The target is the right handed beta helix domain-containing protein from Emiliania huxleyi.

Target sequence: MPCQLLSSRRGNELQRNGGAQIAISGRGTAPLVVGNALREAPAAAGVLCSAGARGCVRSNEIVGAGKAGVRVCEGSSTAVEYNGVRGGGECGISLSSGATSRVAANDVSRNRKAGVLVWGGETRPLLCRNTVHDGEQAGIYLYAAARGVLLRNEVYANAGAGVLITEGAQPLLPESMAWL

Starting minibinder sequence: MKIEVGERALKFEKDGAIWYNNLNNLESYIKGLIEAYDYMIKKGTSKKEALKIVLKLLKVFEEHEKKKKKKK

In silico complex, binder last:
């Protein structure tokens, strides 16, 4: 028989911890991090995905991280989807060191640096259908030989370029003149 | 230097960098040009050449604004 759970789906509320509010690490690690409120990580990322982490970070509200709201690095493929990432002291979402995550449908705004940052020669995310806006620098910035695909993102009202590509980065941006 | 003008974005390529600048907002566009100017200077483009490029890109924005008015 199906049992209908109560609709009270409040995730965890995490704030003011010294390290990342949620850390996901290791190739055997594939959690579902869903529906959490992460606030005020004074010297760290909101969510850190490292050392080959997988899993999914979905539908979280990540506000006021001291560094990146979400950082994906060290060969991690953690999916990052439908999150609100706002008011960070650095970039909103950072991908580096061989990250290959699908980053989709996030609302990234009011971060002090790039909304989405991608760097390093083995880094190859898929960035699709994200809304990146009202940031204090470029919307999406790729550099240091990063690759990846940018598809149908909405990038507006940032205080630098919508998309900036430097230092040998070679992303693919289909139809970019129609959606930026 | 390469320039491509779309409906929503300008693509500008110089000194190994590619900028996609938003054509929807003058303040954002100007801030993007300042970012590009600083980068060009850092990479060795003369101030005279960088200024010439910035002025050209401002004219692109102006022409884009004219096209928007004619379509209304």
């Amino acid at each position: 028989m199906p049992c209908q759970l109560l609709s009270s789906r409040r995730g965890n509320e995490l704030q003011r911890n010294g390290g990342a509010q949620i850390a996901i690490s290791g190739r055997g690690t594939a959690p579902l991090v869903v529906g959490n409120a992460l606030r005020e990580a004074p010297a760290a990322a909101g969510v850190l995905c490292s050392a080959g982490a997988r899993g999914c970070v979905r539908s979280n509200e990540i506000v006021g991280a001291g560094k990146a709201g979400v950082r994906v690095c060290e060969g991690s493929s953690t999916a990052v989807e439908y999150n609100g990432v706002r008011g960070g002291g650095e970039c909103g979402i950072s991908l580096s060191s061989g990250a290959t995550s699908r980053v989709a449908a996030n609302d990234v705004s009011r971060n002090r640096k790039a909304g989405v940052l991608v760097w390093g020669g083995e880094t190859r995310p898929l960035l699709c259908r994200n809304t990146v806006h009202d940031g204090e620098q470029a919307g999406i910035y790729l550099y240091a030989a990063a690759r990846g695909v940018l598809l149908r993102n909405e990038v507006y009202a940032n205080a630098g370029a919508g998309v900036l590509i430097t230092e040998g980065a070679q992303p693919l941006l289909p139809e970019s003149m129609a959606w930026l | 230097m390469k320039i491509e003008v779309g409906e929503r974005a300008l693509k500008f390529e110089k000194d190994g960098a590619i900028w996609y600048n938003n054509l929807n907002n003058l303040e954002s566009y100007i801030k993007g040009l300042i970012e590009a100017y600083d980068y060009m200077i850092k990479k060795g483009t003369s101030k005279k050449e960088a200024l010439k490029i910035v002025l050209k890109l401002l004219k692109v924005f102006e022409e884009h604004e004219k096209k928007k008015k004619k379509k209304k």

All structures and binding outcomes here are computed predictions, and none has been measured experimentally.

The first mutant changes binder L to F at position 10, A to G at 17, N to D at 22 and G to T at 32. It is predicted to weaken binding greatly, so the starting design remains the parent sequence. There, N22 hydrogen-bonds to the backbone of target V155, while the other three only graze the target. The mutant cannot be placed reliably, and no single substitution can be blamed.

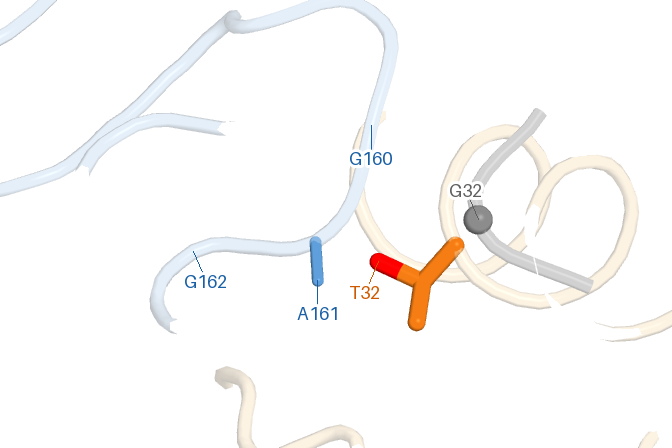
G to T at binder position 32, with the old residue gray, the new one orange and target G160, A161 and G162 blue. Throughout, dashed lines are the polar contacts of just the one model drawn; the discussion ignores those that don't recur across predictions.

Changing W to A at position 19, in the binder's third strand, is predicted to weaken binding sharply. W19 rests against target A161 and L164, and alanine's methyl group is probably too small to cover this nonpolar patch.

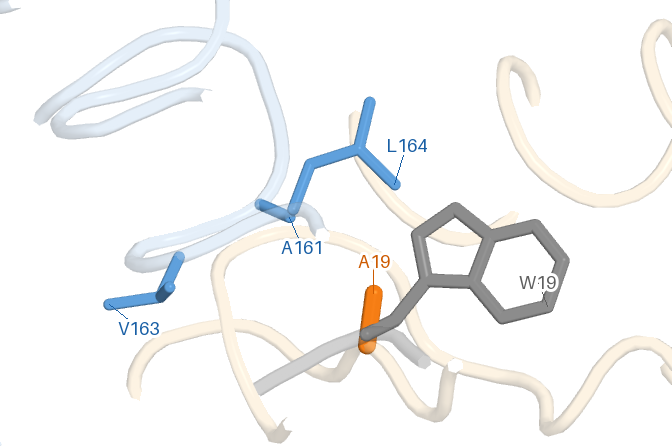
W to A at position 19, overlaid on the parent pose by target A161, V163 and L164.

Predicted binding falls steeply with E to M at position 4, L to F at 10, I to L at 18 and Y to R at 39. Binder I18 meets target I165 through both packing and backbone hydrogen bonding, and Y39, in the first helix, touches target T166. E4 and L10 only skim target M177. Disturbing either firmer contact could account for the loss.

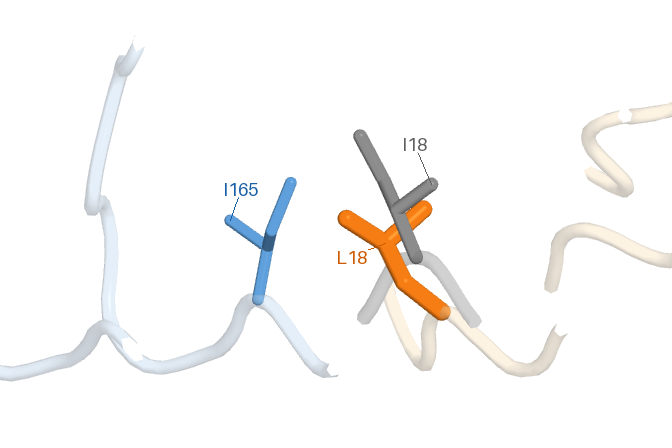
I to L at position 18, overlaid on the parent pose by target I165.

A mutant with G to A at position 6, A to G at 9, K to V at 11 and K to E at 31 is predicted to bind far more weakly. Second-strand A9 and K11 lie against target M177, A9 also reaches target L180, and helical K31 meets target A159. Shorter strand side chains may give up packing, though their effect is not isolated.

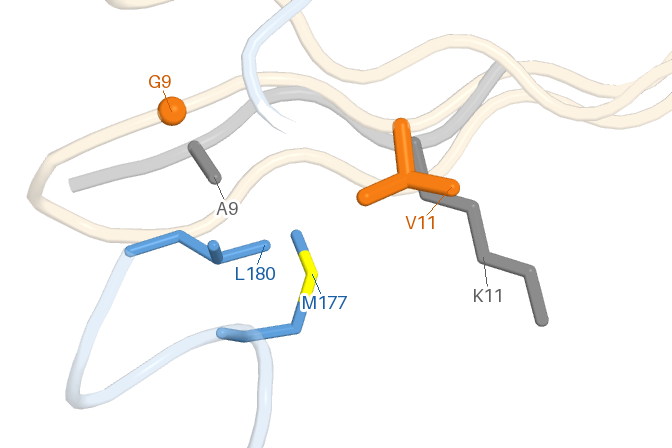
K to V at position 11 and A to G at 9, overlaid on the parent pose by target M177 and L180.

The substitution Y to Q at position 20 is predicted to weaken binding severely. This third-strand tyrosine pairs its backbone with target G162 and V163 and nestles among target V163, L173, S176, M177 and L180. Glutamine has the same backbone groups, so the likely loss is the ring filling this mostly hydrophobic site.

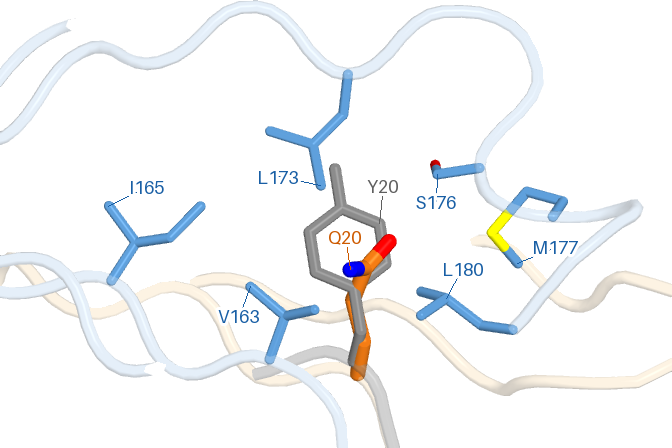
Y to Q at position 20, overlaid on the parent pose among target V163, L173, M177 and L180.

Together, A to I at position 9, A to V at 17, Y to R at 20 and E to L at 35 are predicted to weaken binding greatly. Arginine would bring a charge into the tyrosine's hydrophobic site, and leucine cannot reproduce the hydrogen bond from helical E35 to the backbone of target A161. Either could contribute.

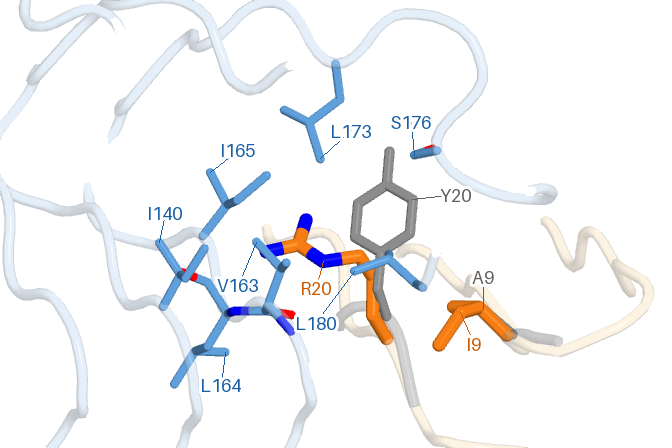
Y to R at position 20 and A to I at 9, overlaid on the parent pose near target V163, L173 and L180.

With R to L at position 8 and A to R at 9, predicted binding is much weaker. Loop residue R8 leans on target W179 and L180, and A9 fits against target M177 and L180. A long, charged side chain may not fit where alanine does, but the pair leaves that unproven.

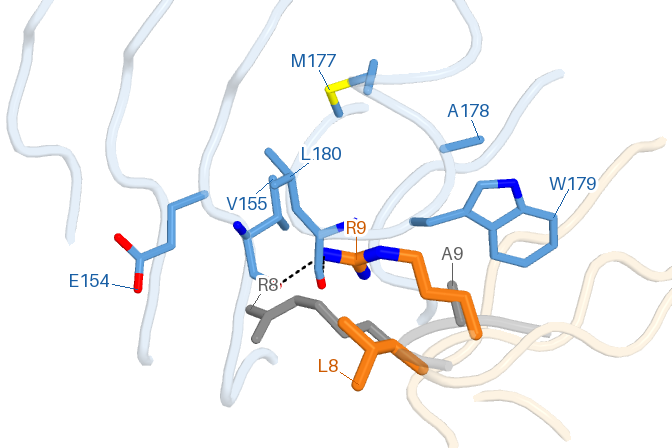
R to L at position 8 and A to R at 9, near target M177, W179 and L180.

Replacing E with Q at position 7 is predicted to weaken binding markedly. The substitution removes a negative charge from a loop residue that merely brushes target M177. The contacts do not explain so large an effect.

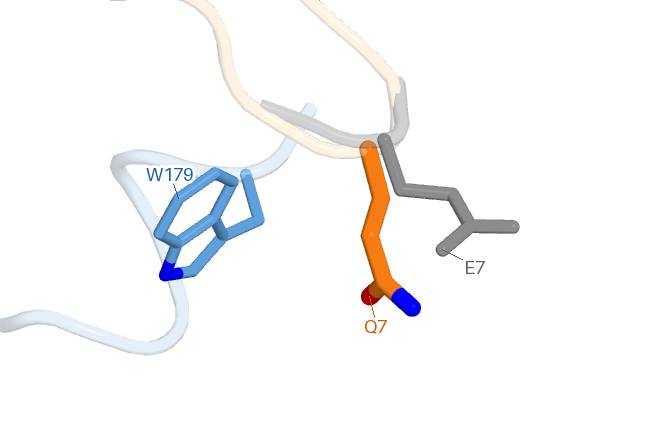
E to Q at position 7, near target W179.

Pairing W to L at position 19 with Y to L at 20 brings a large predicted loss of binding. Both third-strand positions stay hydrophobic, but leucine probably cannot match the broad rings that cover target L164 on one side of the strand and V163 on the other.

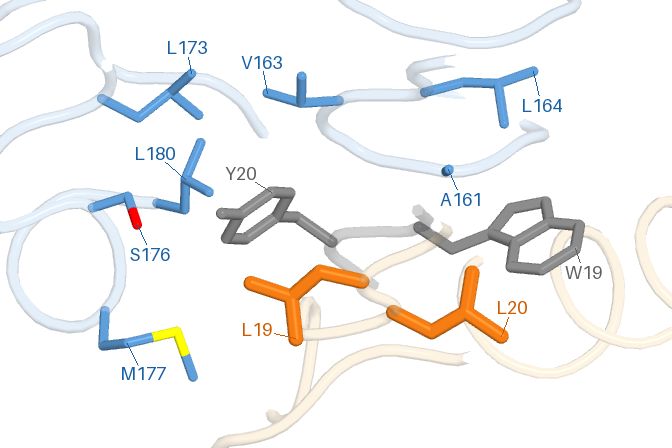
W to L at position 19 and Y to L at 20, overlaid on the parent pose by target A161, V163, L164 and M177.

The substitution N to L at position 21 is predicted to strengthen binding greatly, and this mutant becomes the parent sequence. The third-strand asparagine hardly reaches target A161 and G162, whereas leucine settles against A161. A nonpolar side chain plausibly suits that methyl group better than an amide, which is costly to remove from water.

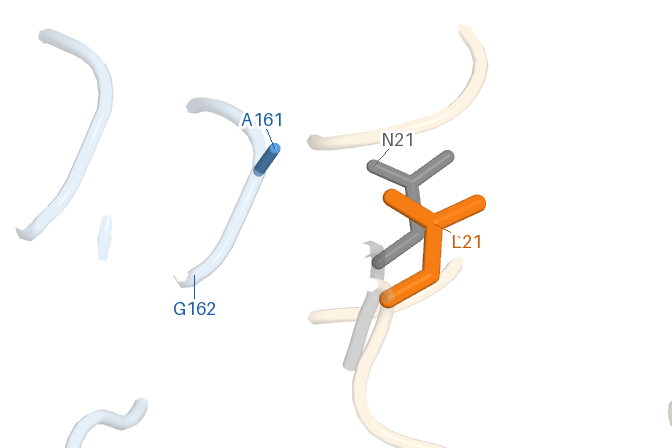
N to L at position 21, beside target A161 and G162.

Changing L to G at position 21 is predicted to weaken binding drastically. Glycine has no side chain to meet target A161, and its flexibility may also loosen the strand.

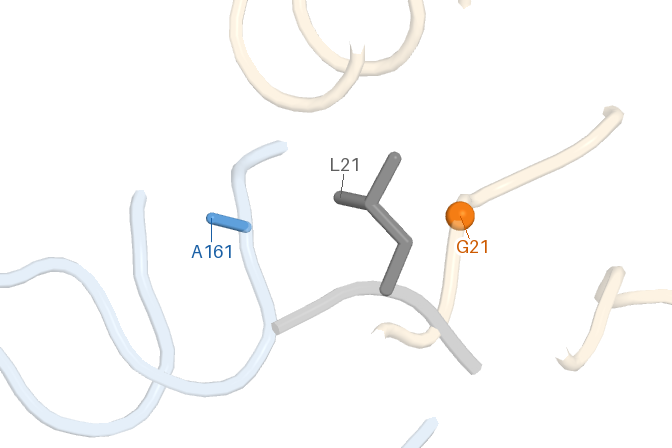
L to G at position 21, beside target A161.

A mutant carrying E to H at position 4 and W to M at 19 is predicted to bind much more weakly. First-strand position 4 loses its faint contact with target M177, while M19 still touches target A161 and L164. A flexible chain may cover this patch less well than a ring, though the contacts alone do not explain the drop.

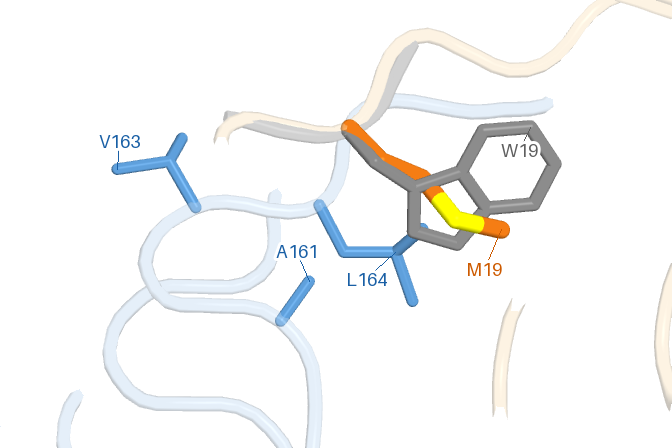
W to M at position 19, beside target A161, V163 and L164.

Combining G to F at position 16 with K to E at 31 is predicted to weaken binding severely. Loop residue G16 lightly touches target I165, T166 and E167, where a ring might crowd the interface. The charge reversal beside target A159 could also matter.

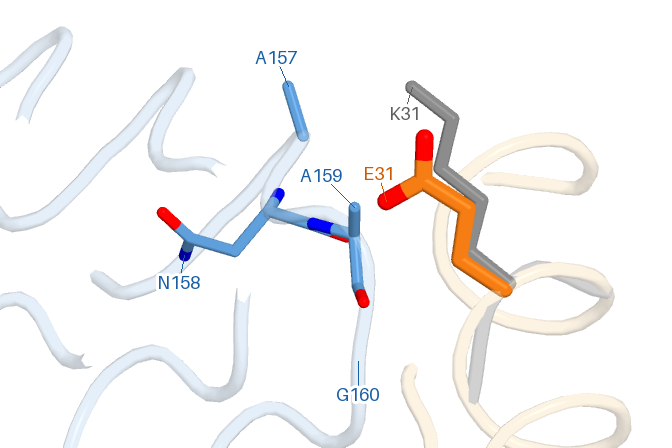
K to E at position 31, overlaid on the parent pose by target N158 and A159.

After E to I at position 35, predicted binding drops sharply. The helical glutamate lies against target G160 and hydrogen-bonds to the backbone of target A161. Isoleucine's side chain cannot make that bond and probably leaves a backbone group without its partner.

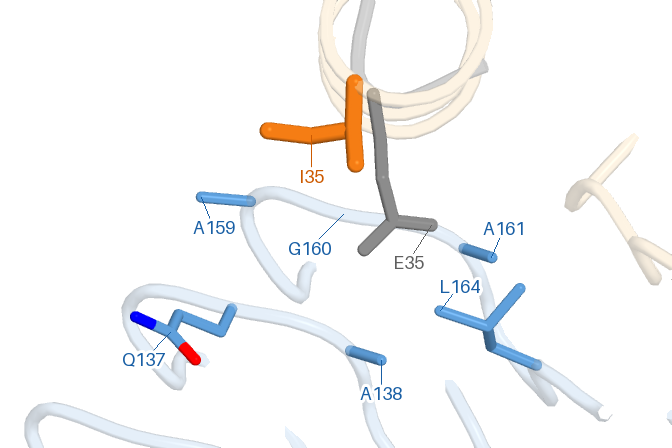
E to I at position 35, near target G160 and A161.

On its own, K to I at position 31 is predicted to weaken binding greatly. Lysine's flexible stem lies along target A159. Isoleucine branches close to the backbone and may fit poorly between the binder helix and this target loop.

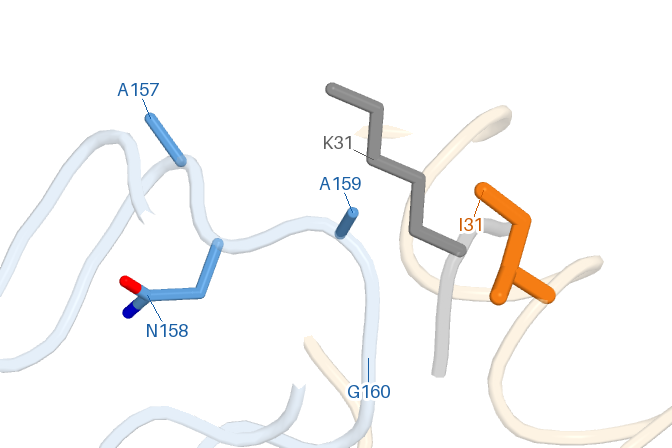
K to I at position 31, near target N158, A159 and G160.

Together, K to R at position 11, W to F at 19, N to R at 24 and K to A at 31 are predicted to strengthen binding, and all four enter the parent sequence. Loop position 24, previously without a stable contact, now forms a salt bridge with target E154 and hydrogen-bonds to the backbone of target V155 and L180. R11, F19 and A31 keep their predecessors' partners. Elsewhere, binder R8 gains a hydrogen bond to the backbone of target W179, and Y20 loses touch with target S176. Arginine's reach and charge at 24 offer a plausible explanation, but no mutant isolates it.

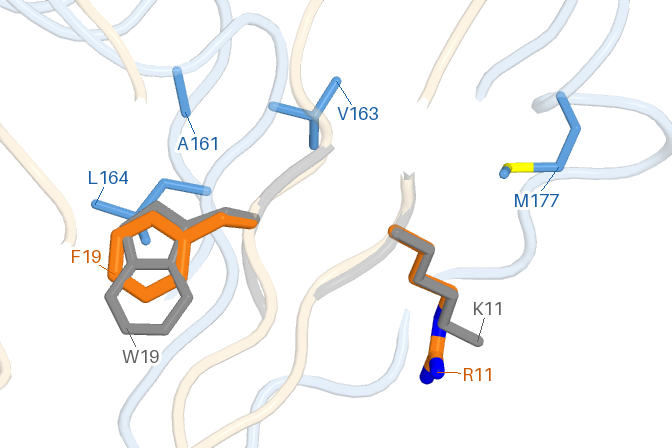
W to F at position 19 and K to R at 11, near target A161, L164 and M177.

Adding I to K at position 34 and E to Q at 35 is predicted to strengthen binding, and both helix substitutions are kept. Position 34 has no lasting target contact before or after. Q35 preserves the contact with target G160 and the hydrogen bond to target A161, which suggests that this site needs polarity more than charge. Binder R8 loses its hydrogen bond to target W179, and the contacts leave the gain unexplained.

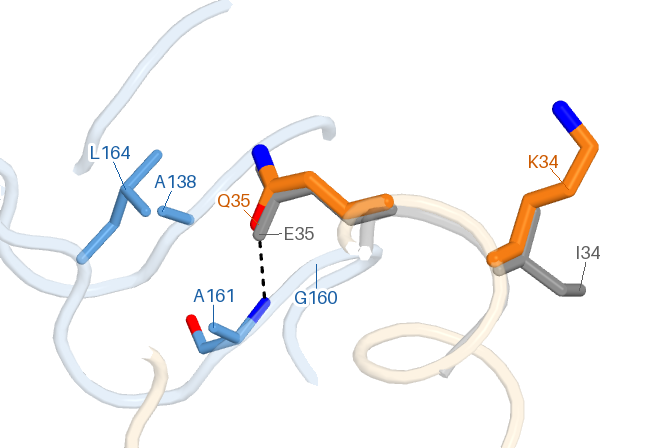
E to Q at position 35 and I to K at 34, with target G160 and A161.

This mutant is the best design overall, carrying R11, F19, L21, R24, A31, K34 and Q35. It is predicted to bind far more strongly than the start, with a confidently modelled interface.

Final sequence: MKIEVGERALRFEKDGAIFYLNLRNLESYIAGLKQAYDYMIKKGTSKKEALKIVLKLLKVFEEHEKKKKKKK

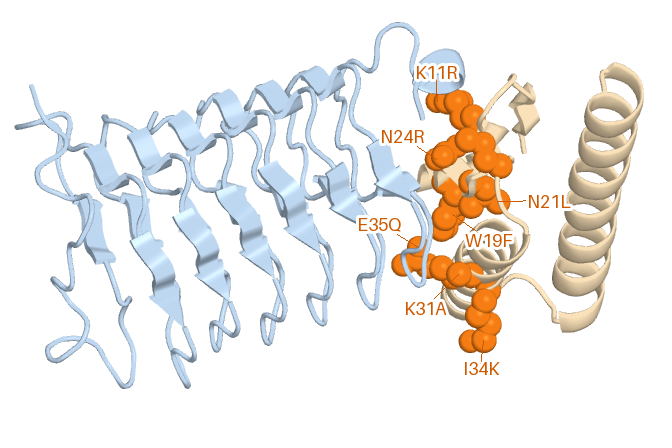
The final complex, with the target pale blue, the binder pale orange and side chains that differ from the start as orange spheres.

The predictions favor a binder strand whose positions 18 and 20 pair with the backbone of target G162, V163 and I165. That strand does best with an aromatic ring at 19 over target A161 and L164, tyrosine at 20 among target V163, L173, M177 and L180, and leucine at 21 against target A161.

Around this core, they favor a hydrogen-bonding glutamine or glutamate at binder position 35, and alanine or lysine at 31. The best design also keeps R8 and a small A9 against target L180. Its R24 hydrogen-bonds to the target backbone, although the salt bridge does not persist in the final model. The predictions argue against removing the rings at 19 and 20, placing glycine at 21 or isoleucine at 31 or 35, and exchanging E7 for glutamine.